Minibinder design against a RelE/RelB system antitoxin

The target is the antitoxin of a RelE/RelB toxin-antitoxin system from Eubacteriales.

Target sequence: MFMQDIMSATEVRKEWSTWVDRVVREKPLVVKRTHDYFVGISIEHLKKLLEPYKFEIEIDAEKSGAFVASLKGFDLVVSGQNKDEVRKAMAHELLEYAQDYFAEFDLYYKAPNRQEHFPYLLKVLLLNDTRELERLIA

Starting binder sequence: SGLEREGYRRFEEVRERILRRYPTREAEEIMLEGYIVLKRGLKHGRSFDLQDVASQRALADARDKEARRAILKEIRRLFDELELIRAAQ

Co-folded model of the target and the binder:
């Protein structure tokens, strides 16, 4: 691995406060365990890393005057009386799906059709309110 | 919870029948997707709509396509029946 400044898990445990401060204020840091590695990354840096993962909502008007919306690449479909209602309904459904996915991560992440959803759903779960989510799918 | 118990019970019966007839990795993957749709539909009251999106990535030959179609048809038939049961409640 080309990464420098790698600490062992034992070193991180002994220097927890310093390691946390570096991760939050300096850069992502890799931690070595006997057989594997993990990385500490700040929420700020993670959000920037996830920026390219964008949602594409598709909204169609039906003959009845109702609207139907779907997200490209997802199996989420909602309906409503106008475009604003379907965007809000889709935001709710997307959050619900993201929460289900993370509540049973092994089930969803290992599903053959759903692994690529992971970065998108992580992006959703890092938001603080539904208004941000609605803007993300606008 | 009666619909939830019945839904999972009937899904497991379909799964056992399908995997006995089609003991393949693809059949297992389709049944896993069906399980997720069932679970979310039962938990949140969402429609039981199994899409054939990612299964197109695994198509190998005509025989596999026919088995895939048959499996999806069985799951969708169950889902249609569950929708009728839910609507009657």
């Amino acid at each position: 691995m080309f990464m420098q400044d790698i600490m062992s898990a034992t070193e991180v445990r002994k220097e927890w406060s310093t390691w946390v401060d570096r991760v939050v204020r300096e850069k992502p840091l890799v931690v070595k365990r006997t057989h594997d590695y993990f990385v500490g990354i700040s929420i700020e840096h993670l959000k920037k890393l996830l920026e390219p993962y964008k949602f594409e909502i598709e909204i169609d008007a039906e003959k009845s005057g109702a609207f139907v919306a779907s997200l490209k690449g997802f199996d989420l479909v909602v309906s409503g009386q106008n475009k604003d209602e379907v965007r809000k309904a889709m935001a709710h459904e997307l959050l619900e799906y993201a929460q289900d996915y993370f509540a049973e991560f092994d089930l969803y992440y290992k599903a053959p059709n759903r692994q690529e959803h992971f970065p998108y759903l992580l992006k959703v779960l890092l938001l603080n309110d539904t208004r941000e989510l609605e803007r993300l799918i606008a | 919870s009666g619909l939830e118990r019945e839904g999972y019970r009937r899904f497991e019966e379909v799964r056992e029948r399908i995997l006995r007839r089609y003991p393949t990795r693809e059949a297992e993957e389709i049944m896993l997707e069906g399980y997720i749709v069932l679970k979310r539909g039962l938990k949140h009251g969402r429609s039981f709509d199994l899409q054939d999106v990612a299964s197109q990535r695994a198509l190998a030959d005509a025989r596999d396509k026919e088995a895939r179609r048959a499996i999806l048809k069985e799951i969708r038939r169950l889902f249609d029946e569950l929708e009728l049961i839910r609507a009657a409640q």

All structures and outcomes here come from computational prediction, and none has been tested in the lab.

Trial 1. Leu32Trp/Tyr35Trp, in helix 2 of the starting binder, is predicted to strengthen binding. Leu32 touches only the target's Ala111, whereas Trp32 lies against Leu107, Lys110, Ala111 and Pro112 and hydrogen bonds to the Leu107 backbone. Trp35 rests on Leu107 much as the tyrosine does. The broader packing at 32 is the likelier source of the gain, though the mutations are not separated here. This design becomes the reference.

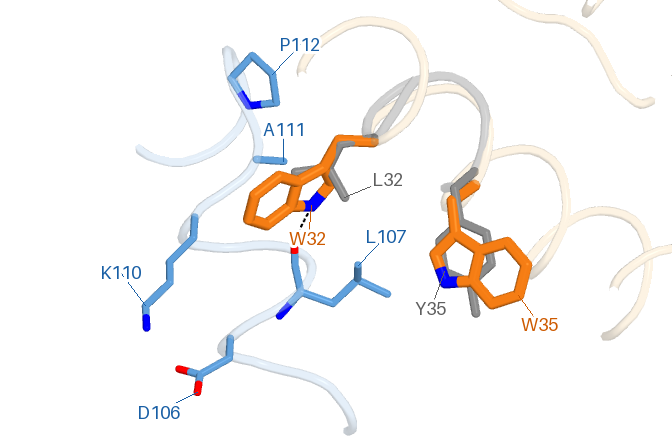
Leu32Trp/Tyr35Trp beside the target's Leu107, Lys110, Ala111 and Pro112, with old side chains in gray, new ones in orange and target residues in blue. These views use one predicted model apiece and draw its polar contacts as dashes; the description keeps to bonds found in a majority of the models.

Trial 2. Lys39Asn, in helix 2, is predicted to weaken binding sharply, with no reliable placement of the binder. In the reference, Lys39 forms a salt bridge with the target's Glu104 and lies against Leu107. Short, neutral asparagine probably cannot fill either role.

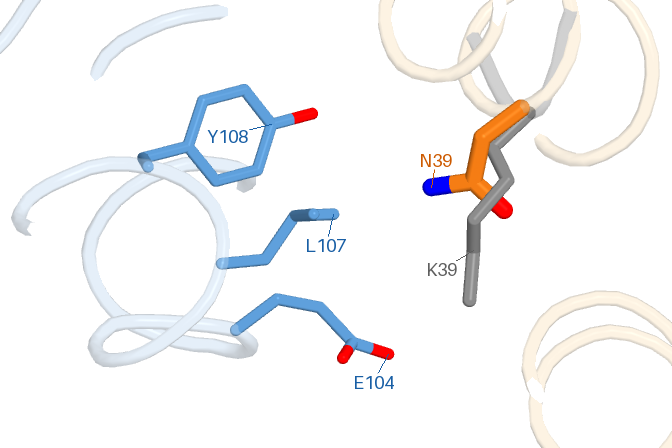
Lys39Asn near the target's Glu104, Leu107 and Tyr108.

Trial 3. With Glu29Lys/Glu33Arg, predicted binding is greatly diminished and the binder's position becomes uncertain. Both helix 2 glutamates touch the target's Pro112 in the reference, and Glu33 pairs with Arg114. An arginine at 33 could repel Arg114, but either charge reversal may be responsible.

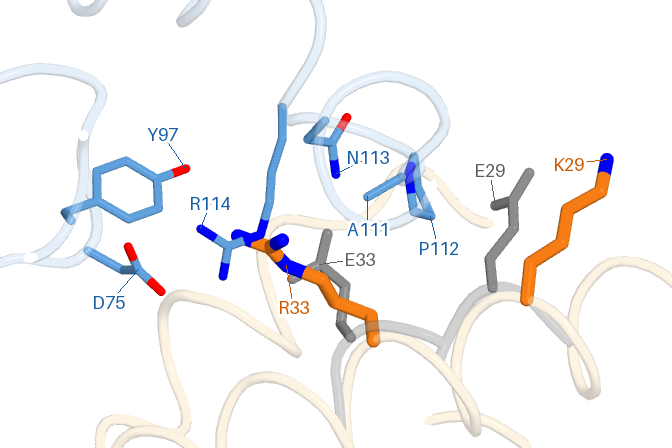
Glu29Lys/Glu33Arg overlaid on the reference pose, near the target's Pro112 and Arg114.

Trial 4. Ile36Tyr/Lys39Tyr is predicted to weaken binding considerably. Ile36 fits against the target's Leu107, Tyr108 and Arg114, while Tyr36 meets Tyr97 and Tyr108. Tyr39 touches Asp100 and Glu104 but cannot form the lysine's salt bridge. The binder shifts, bringing its Glu33 near the target's like-charged Asp75, which suggests that the added rings do not fit the original arrangement.

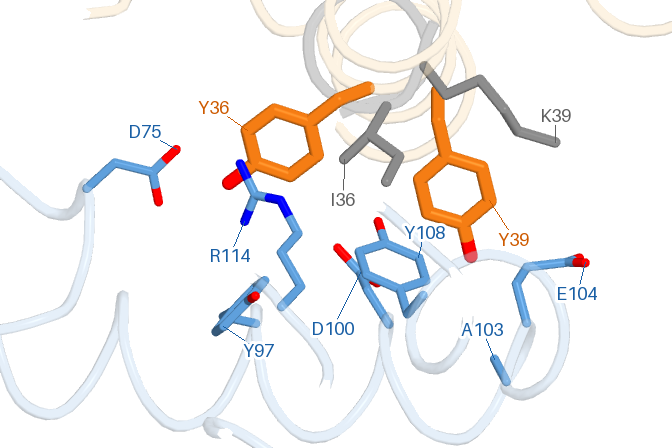
Ile36Tyr/Lys39Tyr among the target's Tyr97, Asp100, Glu104 and Tyr108.

Trial 5. Glu33Asn is predicted to boost binding. The salt bridge to the target's Arg114 gives way to hydrogen bonds with Arg114 and the Pro112 backbone. An amide can both donate and accept hydrogen bonds, which may suit this target loop better than a carboxylate does. Asn33 joins the reference.

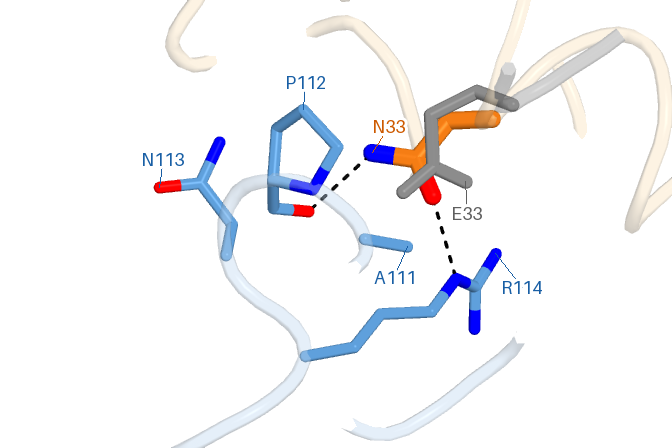
Glu33Asn beside the target's Pro112 and Arg114.

Trial 6. Trp32Leu/His44Arg is expected to diminish binding markedly. Leu32 keeps only the contact with the target's Ala111, giving up the tryptophan's wider packing and backbone hydrogen bond. Further along helix 2, Arg44 forms salt bridges with Glu96 and Asp100, both already touched by the histidine. Helix 3 also loses contacts with the target's Leu71, Phe74 and Val77. The new charge pairs apparently cannot offset these losses.

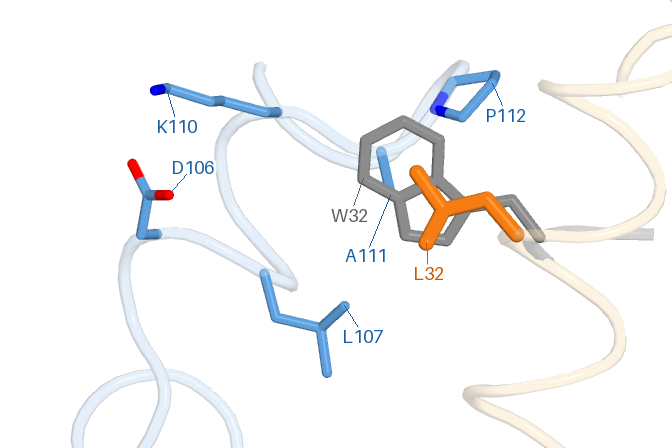
Trp32Leu near the target's Leu107, Lys110, Ala111 and Pro112.

Trial 7. For Glu29Asn/Ala58Ser, the prediction is much weaker binding. Asn29 still touches the target's Pro112, but Ser58, in helix 3, does not keep the alanine's contact with Asp75. The binder moves, and its Val53 leaves the target's Val77. The cause could be the lost charge at 29, the added polarity at 58, or both.

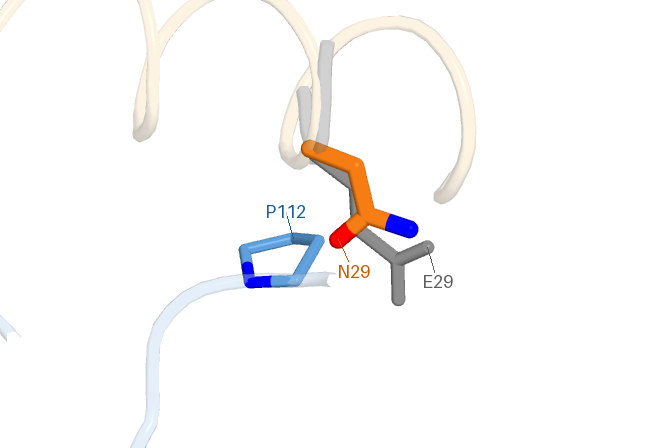
Glu29Asn next to the target's Pro112.

Trial 8. Glu29Val/Lys43Asn/Asp61Gln is predicted to weaken binding severely, and no dependable pose emerges. In the reference, Glu29 rests on the target's Pro112, Lys43 in helix 2 pairs with Asp100, and the loop residue Asp61 only grazes Asn113. Losing the Lys43 salt bridge is a plausible cost, but its share cannot be separated from the others.

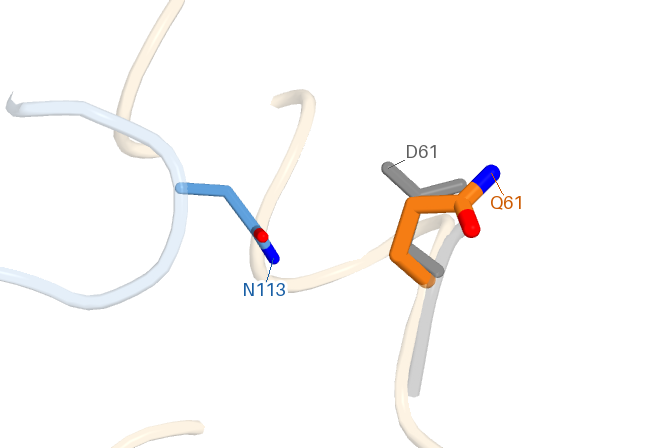
Asp61Gln overlaid on the reference pose, beside the target's Asn113.

Trial 9. Trp32Gln is predicted to diminish binding substantially. Glutamine stays against the target's Ala111 and Pro112 but loses Lys110 and Leu107, including the backbone hydrogen bond. As a lone substitution, it supports the idea that the large indole ring matters here.

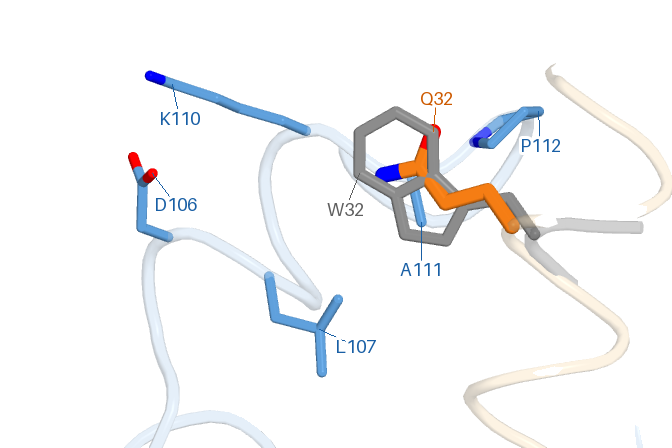
Trp32Gln beside the target's Leu107, Lys110, Ala111 and Pro112.

Trial 10. Glu29Asp/Val53Arg/Ala62Phe is predicted to strengthen binding. Asp29 keeps both the negative charge and the contact with the target's Pro112. In helix 3, Arg53 retains the valine's contact with Val77 and reaches further, to Val68 and a salt bridge with the target's Glu62. The binder's Phe62, in a loop, meets Pro112 where alanine has no lasting contact. Either added contact could explain the gain, and all three mutations enter the reference.

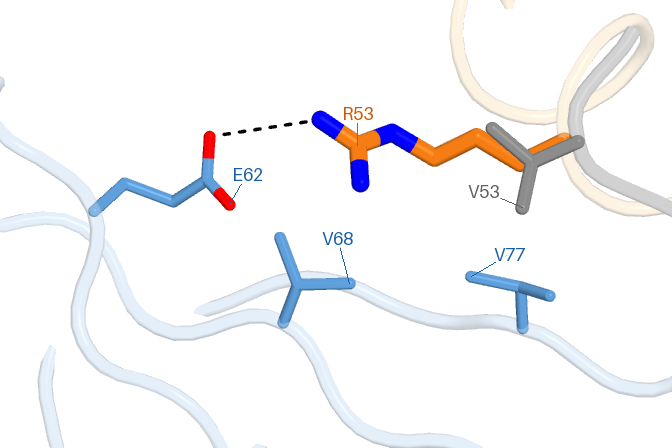
Val53Arg with the target's Glu62, Val68 and Val77.

Trial 11. Glu4Asp/Arg40Gln/Lys43His is predicted to weaken binding. Asp4, in helix 1, avoids the glutamate's close approach to the target's like-charged Glu104. In helix 2, however, Gln40 trades salt bridges with Glu93 and Asp100 for hydrogen bonds with Asp100 and Tyr108, and His43 hardly reaches Asp100. Losing positive charge opposite this acidic helix probably outweighs any relief at position 4.

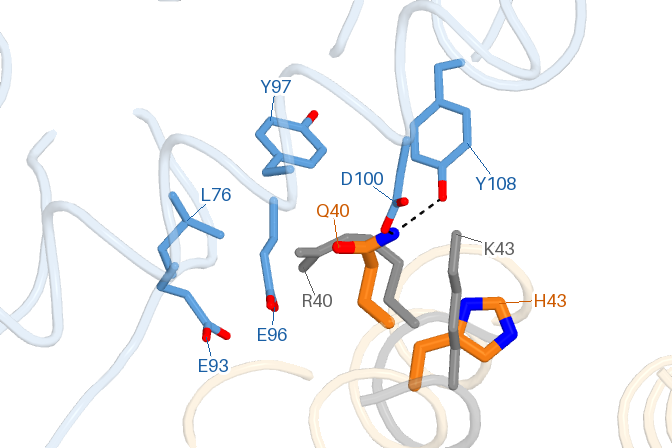
Arg40Gln/Lys43His facing the target's Glu93, Asp100 and Tyr108.

Trial 12. Leu50Thr/Ala54Pro, both in helix 3, is expected to diminish binding. Leu50 covers the target's strand residues Val77 and Val78, where the smaller, more polar threonine makes no steady contact. Pro54 sits against Val77, which alanine only brushes, but proline may also disturb the helix. Either effect could contribute.

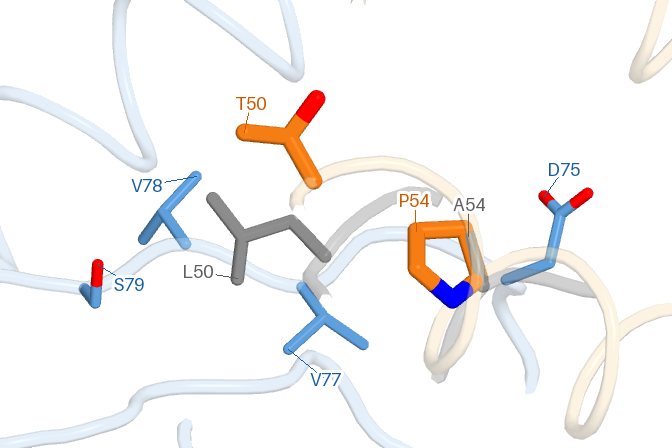
Leu50Thr/Ala54Pro near the target's Asp75, Val77 and Val78.

Trial 13. Arg46Glu is predicted to weaken binding drastically, leaving the docking uncertain. Arg46, in the loop after helix 2, forms a salt bridge with the target's Glu93. Glutamate removes that attraction and is likely repelled by Glu93 and nearby Glu96.

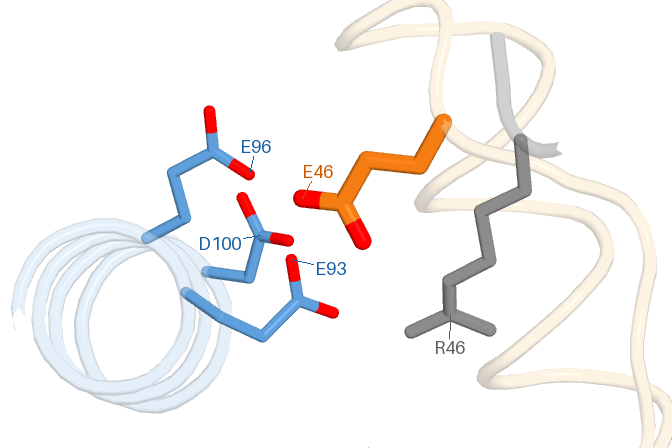
Arg46Glu overlaid on the reference pose, with the target's Glu93, Glu96 and Asp100.

Trial 14. With Asn33Leu, predicted binding is far weaker and the binder cannot be placed with confidence. Leucine is similar in size to asparagine, but its side chain cannot hydrogen bond to the target's Arg114 or the Pro112 backbone. Glutamate and asparagine both engage Arg114, so this position seems to need a polar partner for it.

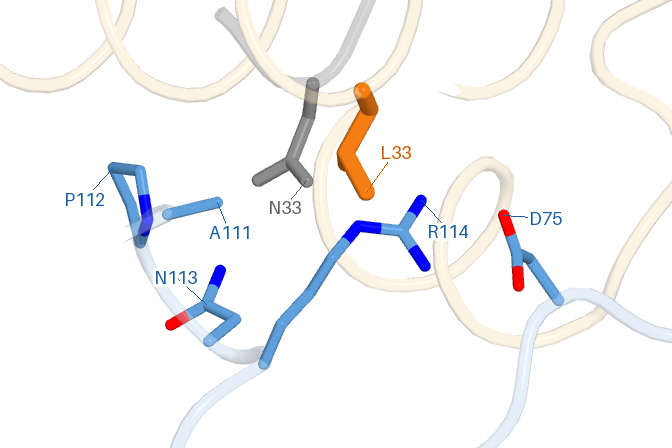
Asn33Leu overlaid on the reference pose, near the target's Pro112 and Arg114.

Trial 15. Asp29Val is predicted to diminish binding greatly. Valine touches the target's Pro112 just as aspartate does, and although the binder's Asn33 no longer lies against Arg114, the contacts do not explain so large a drop. Every non-acidic residue tried at 29 appears in a design predicted to be much weaker, so the negative charge may matter even without a salt bridge.

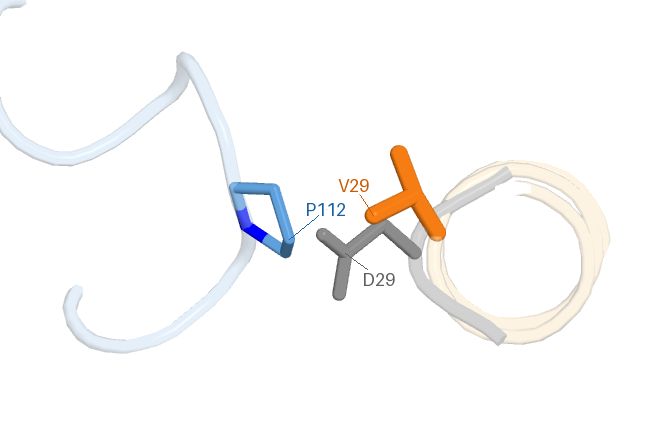
Asp29Val next to the target's Pro112.

Trial 16. Trp32Glu/Arg40Trp/Ala58Arg is predicted to weaken binding severely, with no trustworthy pose. It removes the tryptophan that covers the target's Leu107 and Pro112, along with the arginine that pairs with Glu93 and Asp100. It also puts a long side chain where Ala58 meets Asp75. Any of these could be disruptive.

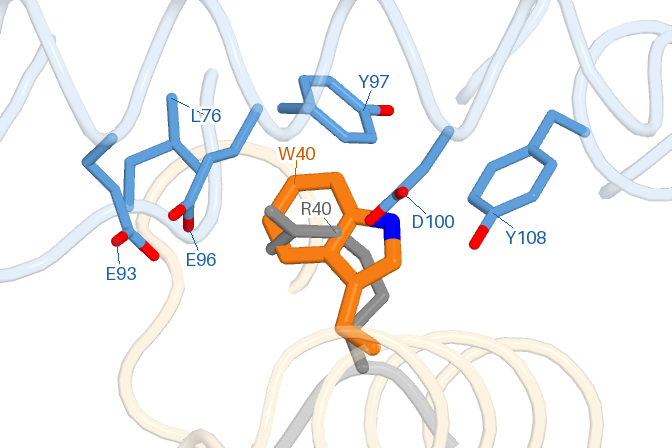
Arg40Trp overlaid on the reference pose, among the target's Glu93, Tyr97, Asp100 and Tyr108.

Trial 17. His44Tyr/Ala58Phe is expected to diminish binding markedly. Tyr44 keeps the hydrogen bond to the target's Asp100 but loses the one to Glu96. Phe58 spreads beyond Asp75 to Gly73, Phe74, Asn113, Arg114 and His117, and its backbone hydrogen bonds to Asn113. Meanwhile the binder's Asn33 loses its bond to the Pro112 backbone. The new ring may be crowding that loop, so that added contact comes at the expense of a better fit.

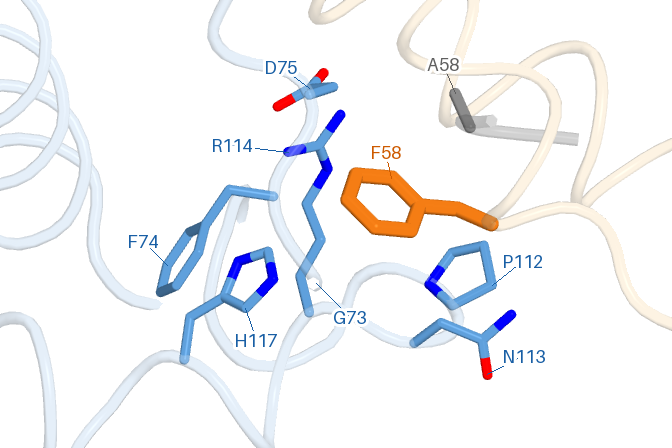
Ala58Phe with the old binder overlaid on the new pose, near the target's Phe74, Asp75, Asn113 and Arg114.

Trial 18. Trp32Glu is predicted to weaken binding sharply, and the pose is unresolved. This mutation alone thus gives the kind of loss seen in trial 16. Glutamate probably covers the target's largely nonpolar Leu107, Ala111 and Pro112 poorly, and its side chain cannot normally donate the hydrogen bond that the indole does.

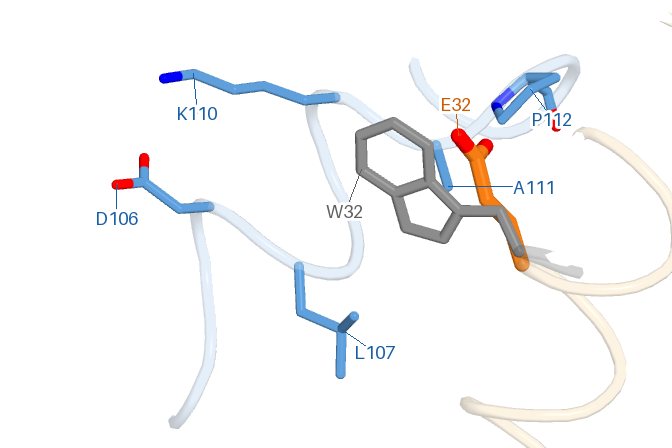
Trp32Glu overlaid on the reference pose, beside the target's Leu107, Lys110, Ala111 and Pro112.

Trial 19. Trp32Gln/Lys73Arg is predicted to diminish binding substantially. The binder's position 73, in helix 4, makes no steady target contact with either side chain. Gln32 here keeps the hydrogen bond to the target's Leu107 backbone, but packs only against Ala111 and Pro112, and the binder shifts. Together with trial 9, this suggests that the hydrogen bond cannot substitute for the ring's packing.

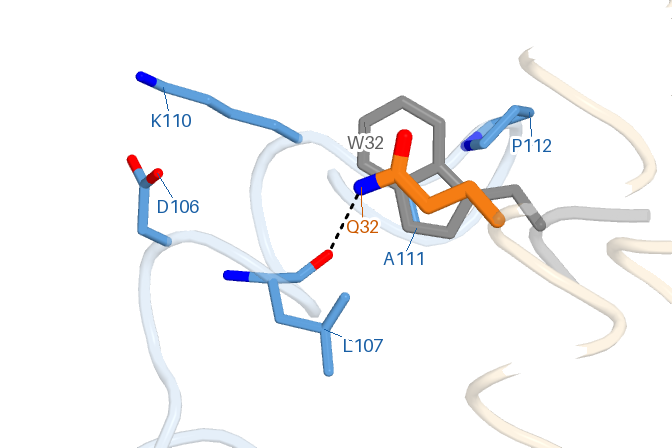
Trp32Gln near the target's Leu107, Lys110, Ala111 and Pro112.

The best design is the reference from trial 10, which carries Glu29Asp/Leu32Trp/Glu33Asn/Tyr35Trp/Val53Arg/Ala62Phe. It is predicted to bind far more strongly than the starting binder, with a confidently modelled interface.

Final binder sequence: SGLEREGYRRFEEVRERILRRYPTREAEDIMWNGWIVLKRGLKHGRSFDLQDRASQRALADFRDKEARRAILKEIRRLFDELELIRAAQ

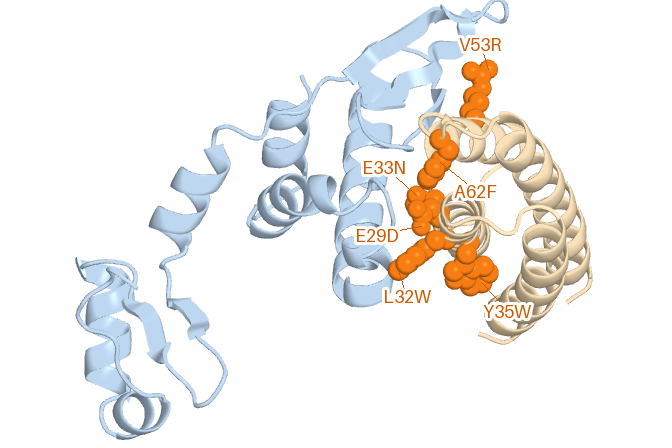
The final complex, with the target in pale blue, the binder in pale orange and side chains that differ from the start as orange spheres.

Around the target's Leu107 to Arg114 stretch, the predictions favor a large aromatic ring at binder position 32, where tryptophan outperforms leucine, glutamine and glutamate. They also favor a short hydrogen-bonding amide at 33 and, for less clear reasons, an acidic residue at 29. Trp35, Ile36 and Phe62 complete the packing, though none is tested alone.

Opposite the target's acidic Glu93, Glu96, Asp100 and Glu104, the predictions favor long, positively charged side chains at binder positions 39, 40, 43 and 46, with His44 supplying hydrogen bonds. The evidence is most direct for Lys39 and Arg46.

In helix 3, the favored design covers the target's Val77 with Leu50 and Arg53, the latter also pairing with the target's Glu62. Its Arg57 hydrogen bonds to the target's backbone at Leu71 and Phe74, and position 58 remains a small alanine.

The predictions argue against shrinking residue 32, placing a hydrophobic side chain at 29 or 33, and removing or reversing the positive charges that face the acidic helix. Bulky rings at 36, 44 or 58 and proline at 54 also warrant caution, although each appears only alongside another mutation.